The starting design is a 124-residue nanobody that sits against a largely helical face of its target, a STAS/SEC14 domain-containing protein from Flavobacteriaceae.

Target sequence: MPFHTYWEKEGIKWEFFGHVTSEEIGQANALFFNDPRSETSKYQIVHTLRTKSVEWKPVKMVDITFQDVAASLSGLQLKIAYIANQEEIRKKIEKYIEMSRHLNSNWQFRGFTDEIDARKWVNSNATD

Starting nanobody: EVQLVESGGGVVQPGGSLRLSCAASGFTISTYNMYWYRQAAGIERELIAAILPGGHTLYVDSVKGRFTISRDNSENTMYLQMNSLRAEDTGLYYCARNKNPGRLYPIESDSLSWGQGTLVTVSS

Folding the sequences together gives this model.
């Protein structure tokens, strides 16, 4: 299993391991949106500290991004915290964020190097 | 049975216009995320536009400002108005819907129902 899923009272956390494909990112995304708990979620925490690589397929990532933007425009409000320490992975996260903002997502996105800071941010009332 | 039938493709000069139709049966289009994809020879289908149940529209940069997605709920039909067509717009155009109404699901090829496509050729 390339990731573990942890449902929380007001959000979700994924921990990704090893070599992660765009299809597996899509599967994690589907797991969230297919669960009724997503409708009351306030955050997603994406933990990548044990990830070795991410396979970026542009066509697949556009599909994921459109689905996320559709959720944003339909009223779901999320803070998305990325926990990443590898430059290659950070660049791919930034590319996804840029696509999302270009499509007018109103979600908030922020990168961190540790989970403690990520959790302080997702529980804060301040916007970034 | 869910069916999607694309029509309106044809041969057009660069700078020309076409309007594609996606006639839907077996479901109500206003309750689903609806999509247009295109496929040029030798490459994967690419998403180009979406219309959501609330009427919001989304476009990729390569078509933004030139293409307009819309729907007519009384005819259960979605449209793609394509203006200022370019050679690189040549391809097979498909409409698609997500498989589950009212929920936001990822757009995976296995998660969509597809039409058979309509061919657009932009050439001098």
């Amino acid at each position: 299993m390339p990731f573990h899923t942890y449902w929380e009272k007001e959000g979700i956390k994924w921990e990704f391991f090893g070599h992660v494909t765009s299809e597996e990112i899509g599967q994690a995304n589907a797991l969230f949106f297919n669960d009724p708990r997503s409708e009351t979620s306030k955050y997603q925490i994406v933990h990548t500290l044990r990830t070795k690589s991410v396979e970026w397929k542009p066509v697949k990532m556009v599909d994921i991004t459109f689905q996320d933007v559709a959720a944003s425009l339909s009223g779901l409000q999320l803070k998305i915290a990325y926990i990443a320490n590898q430059e290659e992975i950070r660049k791919k996260i930034e590319k996804y964020i840029e696509m999302s903002r270009h499509l007018n997502s109103n979600w908030q996105f922020r990168g961190f190097t540790d989970e403690i800071d990520a959790r302080k941010w997702v529980n804060s009332n301040a916007t970034d | 049975e869910v069916q999607l039938v694309e029509s309106g493709g044809g041969v057009v000069q660069p700078g020309g216009s076409l309007r594609l139709s996606c006639a839907a049966s077996g479901f109500t289009i206003s309750t689903y995320n609806m999509y247009w994809y295109r496929q040029a020879a030798g490459i994967e289908r690419e998403l180009i536009a979406a219309i959501l149940p609330g009427g919001h529209t989304l476009y990729v940069d390569s078509v933004k400002g030139r293409f307009t997605i819309s729907r007519d709920n009384s005819e259960n039909t979605m449209y793609l108005q394509m203006n200022s067509l370019r050679a690189e717009d040549t391809g097979l155009y498909y409409c698609a819907r997500n498989k589950n109404p009212g929920r936001l699901y990822p757009i995976e090829s296995d998660s969509l129902s597809w039409g058979q496509g309509t061919l657009v050729t932009v050439s001098s």

Numbering is sequential along each chain, not by an antibody scheme. Binder residues L47, A50, L58 and V60 gather around target F66, with L52 and H56 against target L73. Framework residues Y37 and D61 hydrogen-bond to target D63 and H102, while the binder's CDR3 loop reaches target A30, F33, N34, E39, Q67 and A71. Every structure and every verdict on binding here comes from prediction, not measurement.

## Round 1

Problem: Binder L58 in CDR2 rests on target F66 and V69, and L104 in CDR3 on target F33 and A71. What do L58W and L104G do together?

Solution: They are predicted to impair binding severely, and the nanobody can no longer be placed reliably. Tryptophan may crowd its site, or glycine may loosen the loop, but the effects cannot be separated. The starting design remains the running best.

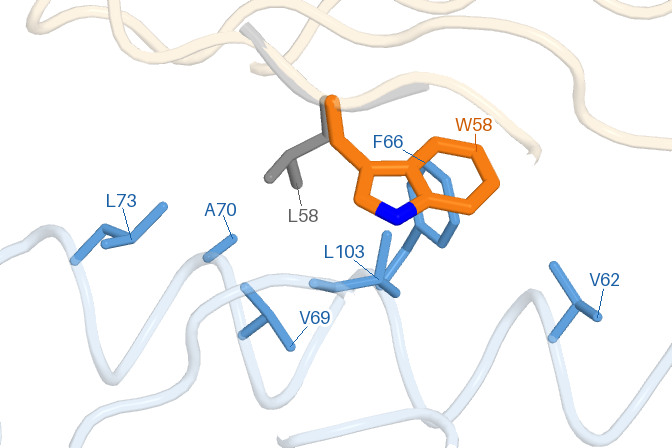
L58W laid onto the earlier pose near target F66 and V69, with the old side chain gray, the new one orange and target residues blue. Here and below, any dashes link polar atoms that lie close in one sampled model; the text goes by what most predictions agree on, which may be fewer bonds.

## Round 2

Problem: Binder E108 in CDR3 only grazes target G26. Does reversing its charge with E108K matter?

Solution: Predicted binding is essentially unchanged, and the replacement is dropped. The lysine brushes target A30, N34 and Q67. Binder R103 loses its salt bridge to target E39, and CDR3 packing on target F33 and A30 lapses, suggesting that these contacts are dispensable here.

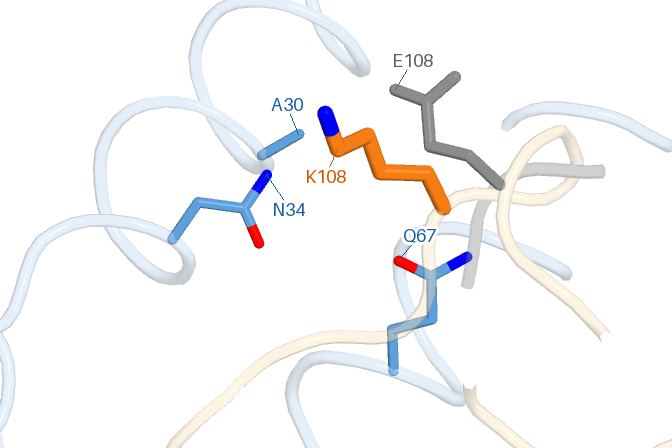
E108K near target A30, N34 and Q67, with the old binder laid onto the new pose.

## Round 3

Problem: L58K puts a charge where the binder's leucine meets target F66 and V69. What follows?

Solution: The result is a large predicted loss, with no dependable docking arrangement. Burying a charged amine among nonpolar side chains is probably too costly. L58 stays.

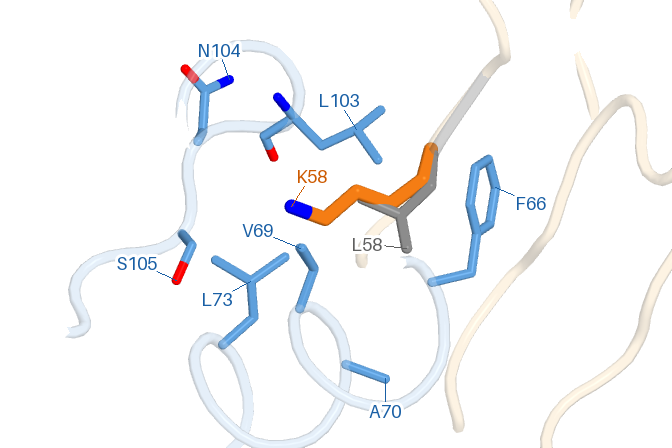
L58K laid onto the earlier pose, beside target F66, V69 and L73.

## Round 4

Problem: Binder Y59 in CDR2 skims target F66 and L103, while I107 in CDR3 lies against target Q67. How do Y59R and I107W fare?

Solution: Expected affinity holds about level, and neither is kept. R59 remains peripheral, and W107 covers target D63 as well as Q67. That addition may be offset by binder L104 and Y105 losing their packing on target A71 and N34.

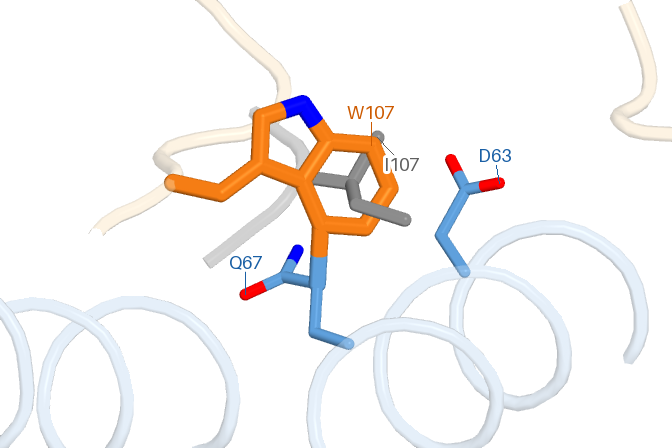
I107W beside target D63 and Q67, with the old binder laid onto the new pose.

## Round 5

Problem: L58Y and I107Y bring tyrosines to binder positions that contact target F66 and V69, and target Q67, respectively. What is the effect?

Solution: The pair is expected to reduce affinity sharply and is discarded. No trustworthy complex emerges. Since position 107 accepts a bulky ring in round 4, crowding at 58 is the likelier cause, though this round does not isolate it.

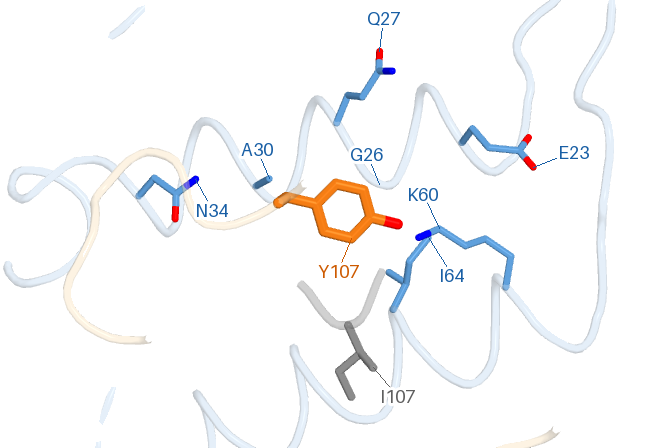
I107Y laid onto the earlier pose, near target Q27, A30 and I64.

## Round 6

Problem: Binder R103 in CDR3 lies against target E39 and forms a salt bridge with it. What happens with R103K, which keeps the charge?

Solution: There is little predicted change, so R103 stays. The lysine finds no lasting partner, and binder Y105 and P106 ease off target N34 and A30. Again the salt bridge appears to contribute little.

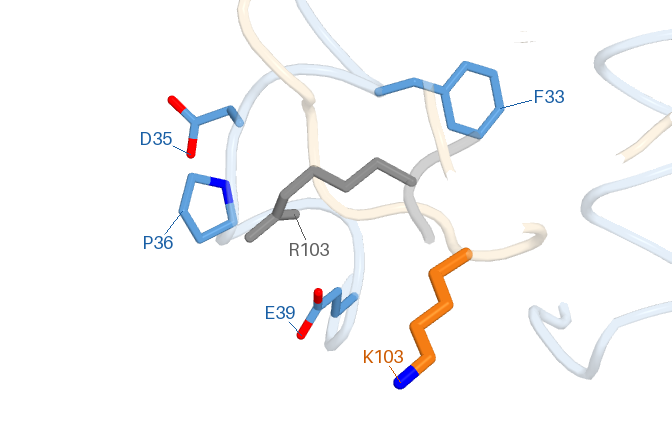
R103K with target F33, D35, P36 and E39.

## Round 7

Problem: L58V shortens the binder side chain facing target F66 and V69 while keeping it nonpolar. How does the design respond?

Solution: Valine is predicted to impair binding greatly, leaving the nanobody's placement uncertain, and is rejected. Hydrophobicity alone seems insufficient here: the side chain probably also needs enough reach to fill the site.

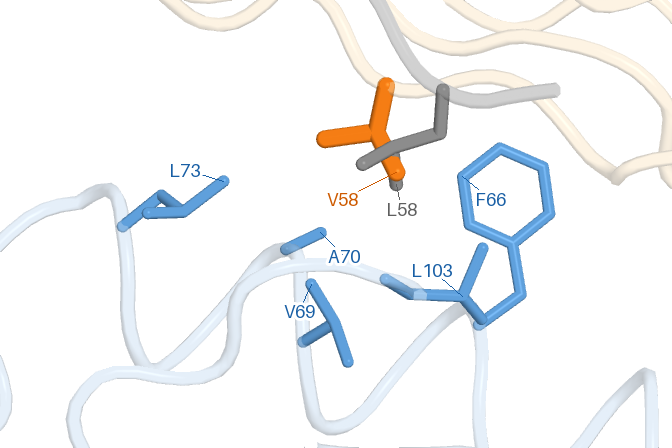
L58V among target F66, V69, A70, L73 and L103.

## Round 8

Problem: Binder I107 leans on target Q67. What does I107R do?

Solution: Predicted affinity is about the same, and I107 is retained. The arginine makes no persistent contact and the nanobody shifts, giving up the salt bridge to target E39 and packing on target A71 and A30. The contacts do not explain why this costs so little.

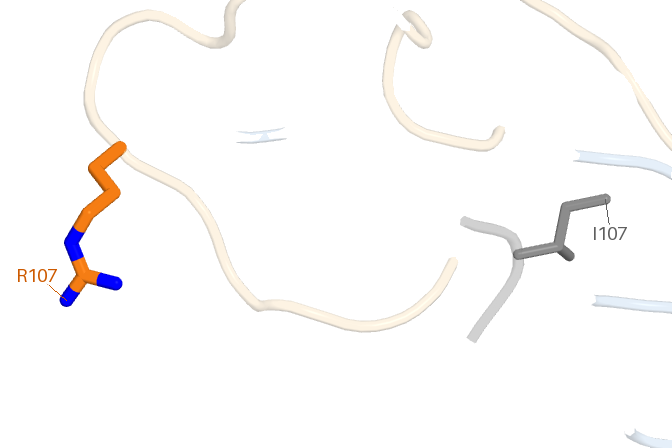
I107R with the old binder laid onto the new pose and no target residue near enough to draw.

## Round 9

Problem: Binder L58 contacts target F66 and V69, L104 meets target F33 and A71, and Y105 meets target N34. What comes of combining L58F, L104W and Y105R?

Solution: A large predicted loss follows, without a credible bound arrangement, and all are dropped. Every variant with a ring at 58 has fared this way, which suggests a shape mismatch, although each carries other replacements too.

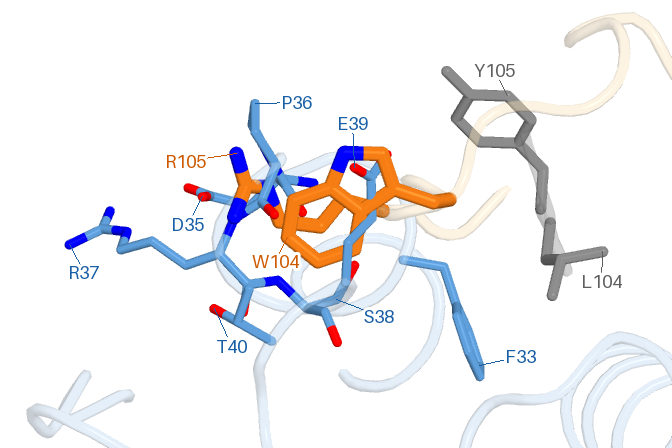
L104W and Y105R laid onto the earlier pose, near target F33, S38 and E39.

## Round 10

Problem: L104Y alone replaces the binder leucine that sits on target F33 and A71. What is the outcome?

Solution: It is predicted to improve binding, and this design becomes the running best. Yet Y104 holds no consistent target contact, and binder Y105 loses its packing on target N34, so the contacts leave the gain unexplained.

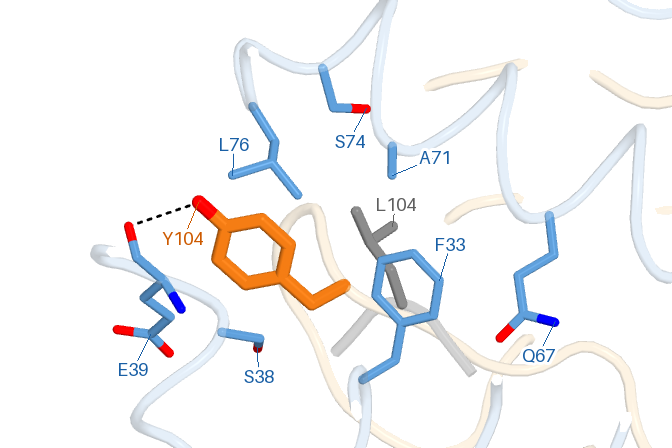
L104Y with target F33, E39, A71, S74 and L76.

## Round 11

Problem: In the running best, binder Y59 grazes target F66 and L103, Y104 has no settled partner, and P106 in CDR3 now rests on target Q67. What do Y59I, Y104I and P106L do?

Solution: Together they are expected to reduce affinity, and none is adopted. I59 stays marginal, I104 brushes target F33 and N34, L106 settles on target A30, and binder Y105 picks up target S74. Removing the tyrosine favored in round 10 is a plausible but unproven cause.

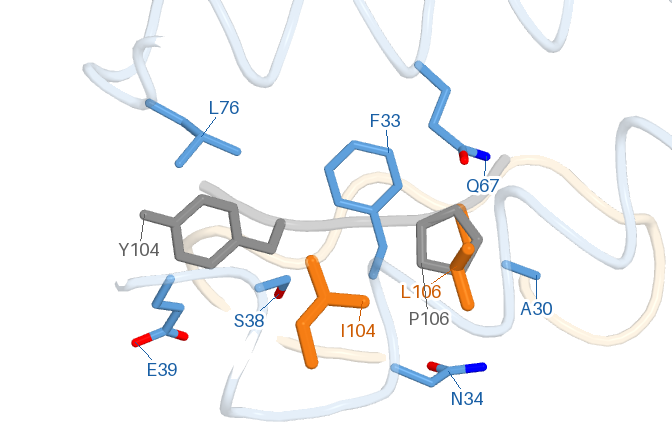
P106L and Y104I with target A30, F33, N34 and Q67.

## Round 12

Problem: Binder L58 still lies on target F66 and V69, while Y105 only skims target F33 and Q67. How do L58I and Y105P fare?

Solution: They bring a large predicted gain and join L104Y in the running best. I58 keeps the leucine's partners and adds target A70, L73 and L103. P105 hardly reaches target Q67, but binder Y104 now nestles against target A71 and S74, and binder I107 makes a backbone hydrogen bond to target Q67.

Isoleucine has leucine's volume with different branching, so it may fit a site that valine underfills. Proline may steady the loop. Neither replacement can take the credit alone.

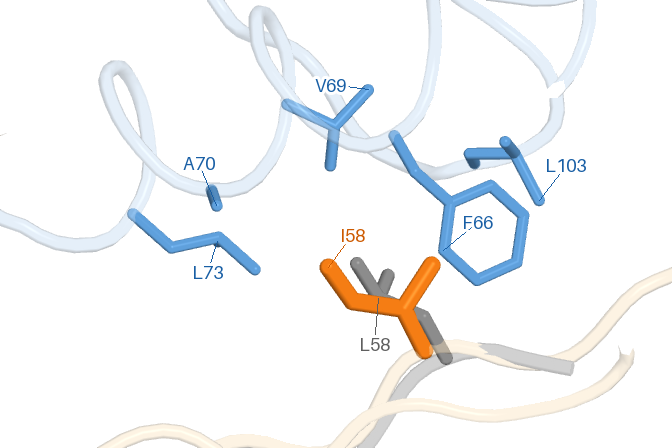
L58I surrounded by target F66, V69, A70, L73 and L103.

## Round 13

Problem: Binder N33 in CDR1 lightly touches target A70, A50 in CDR2 meets target F66, and E108 now lies against target Q27 and A30. What results from N33W, A50M and E108Y?

Solution: The trio is expected to enhance affinity and is carried into the running best. W33 spreads over target Q67, A70 and A71, M50 spans target F66 and A70, and Y108 rests on target A30. Binder L47 gains target V62, and the backbone hydrogen bond to target Q67 passes from binder I107 to Y104. Larger side chains plausibly fill space above the target's small alanines, though their individual shares are unknown.

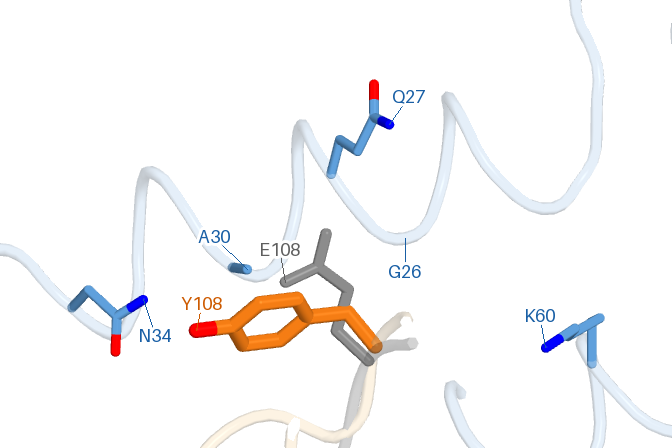
E108Y with target G26, Q27, A30, N34 and K60.

## Round 14

Problem: Binder L52 in CDR2 sits on target A70. What does L52F change?

Solution: Predicted binding scarcely moves, so leucine stays. F52 reaches target L73 as well as A70, but binder I58 lets go of that same leucine. The ring may simply take over a neighbor's contact.

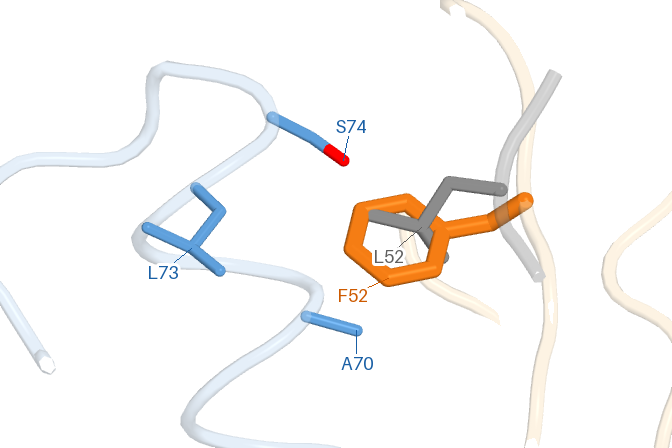
L52F beside target A70, L73 and S74.

## Round 15

Problem: Binder Y59 brushes target F66 and L103, R103 forms its salt bridge with target E39, and P105 grazes target Q67. What do Y59M, R103S and P105N do?

Solution: The combination is predicted to impair binding and is set aside. All the new side chains touch the target only lightly. The salt bridge disappears, as does framework packing on target V62 and D63. The backbone bond to target Q67 returns to binder I107, and binder Y108 gains target G26. Since earlier rounds tolerate losing the salt bridge, a loop loosened without proline is one possible cause, but it is not isolated.

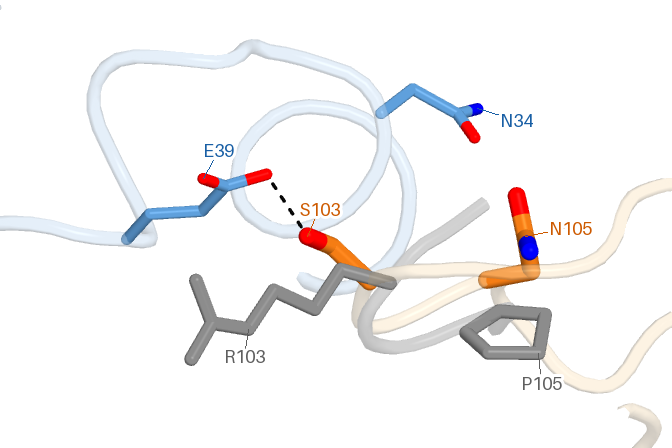
R103S and P105N with target N34 and E39.

## Round 16

Problem: L52S puts a small polar side chain where the binder's leucine covers target A70. What happens?

Solution: Serine is expected to reduce affinity steeply, and the running best stands. S52 has no stable contact, binder W33 slips off target Q67 and A71, and binder Y37 loses its packing on target D63. With phenylalanine tolerated here, nonpolar bulk probably supports the neighboring contacts as well as its own.

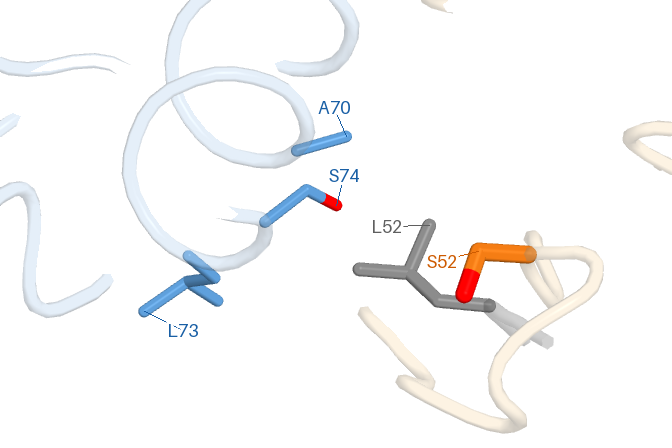
L52S beside target A70, L73 and S74.

## The resulting design

The overall best is the design from round 13, carrying N33W, A50M, L58I, L104Y, Y105P and E108Y. It shows a large predicted gain over the start, and its interface is modelled with confidence.

Final sequence: EVQLVESGGGVVQPGGSLRLSCAASGFTISTYWMYWYRQAAGIERELIAMILPGGHTIYVDSVKGRFTISRDNSENTMYLQMNSLRAEDTGLYYCARNKNPGRYPPIYSDSLSWGQGTLVTVSS

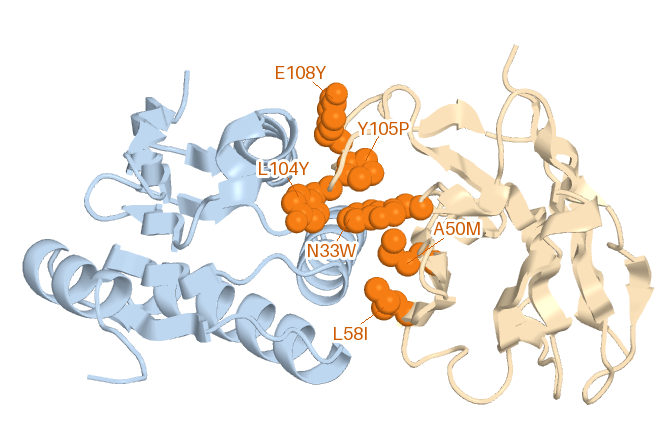
The whole final complex, with the target pale blue, the binder pale orange and side chains that differ from the start as orange spheres.

## What this target wants

The predictions favor close nonpolar packing along the target helix bearing F66, V69, A70 and L73. Binder position 58 appears especially demanding, suiting leucine or, in the best design, isoleucine. Position 52 needs a substantial hydrophobic side chain such as leucine or phenylalanine. Binder W33, L47, M50 and V60 complete this patch, flanked by hydrogen bonds from Y37 and D61 to target D63 and H102.

In CDR3, the predictions favor tyrosine at 104, which ends up among target F33, E39, A71, S74 and L76. Binder P105 and Y108, like W33, M50 and I58, are supported only as parts of combinations. Positions 103, 107 and 108 tolerate replacement in the starting design, where added positive charge brings no predicted benefit.

The predictions argue against lysine or the shorter valine at binder position 58, probably against aromatic rings there too, and against a small polar residue at 52.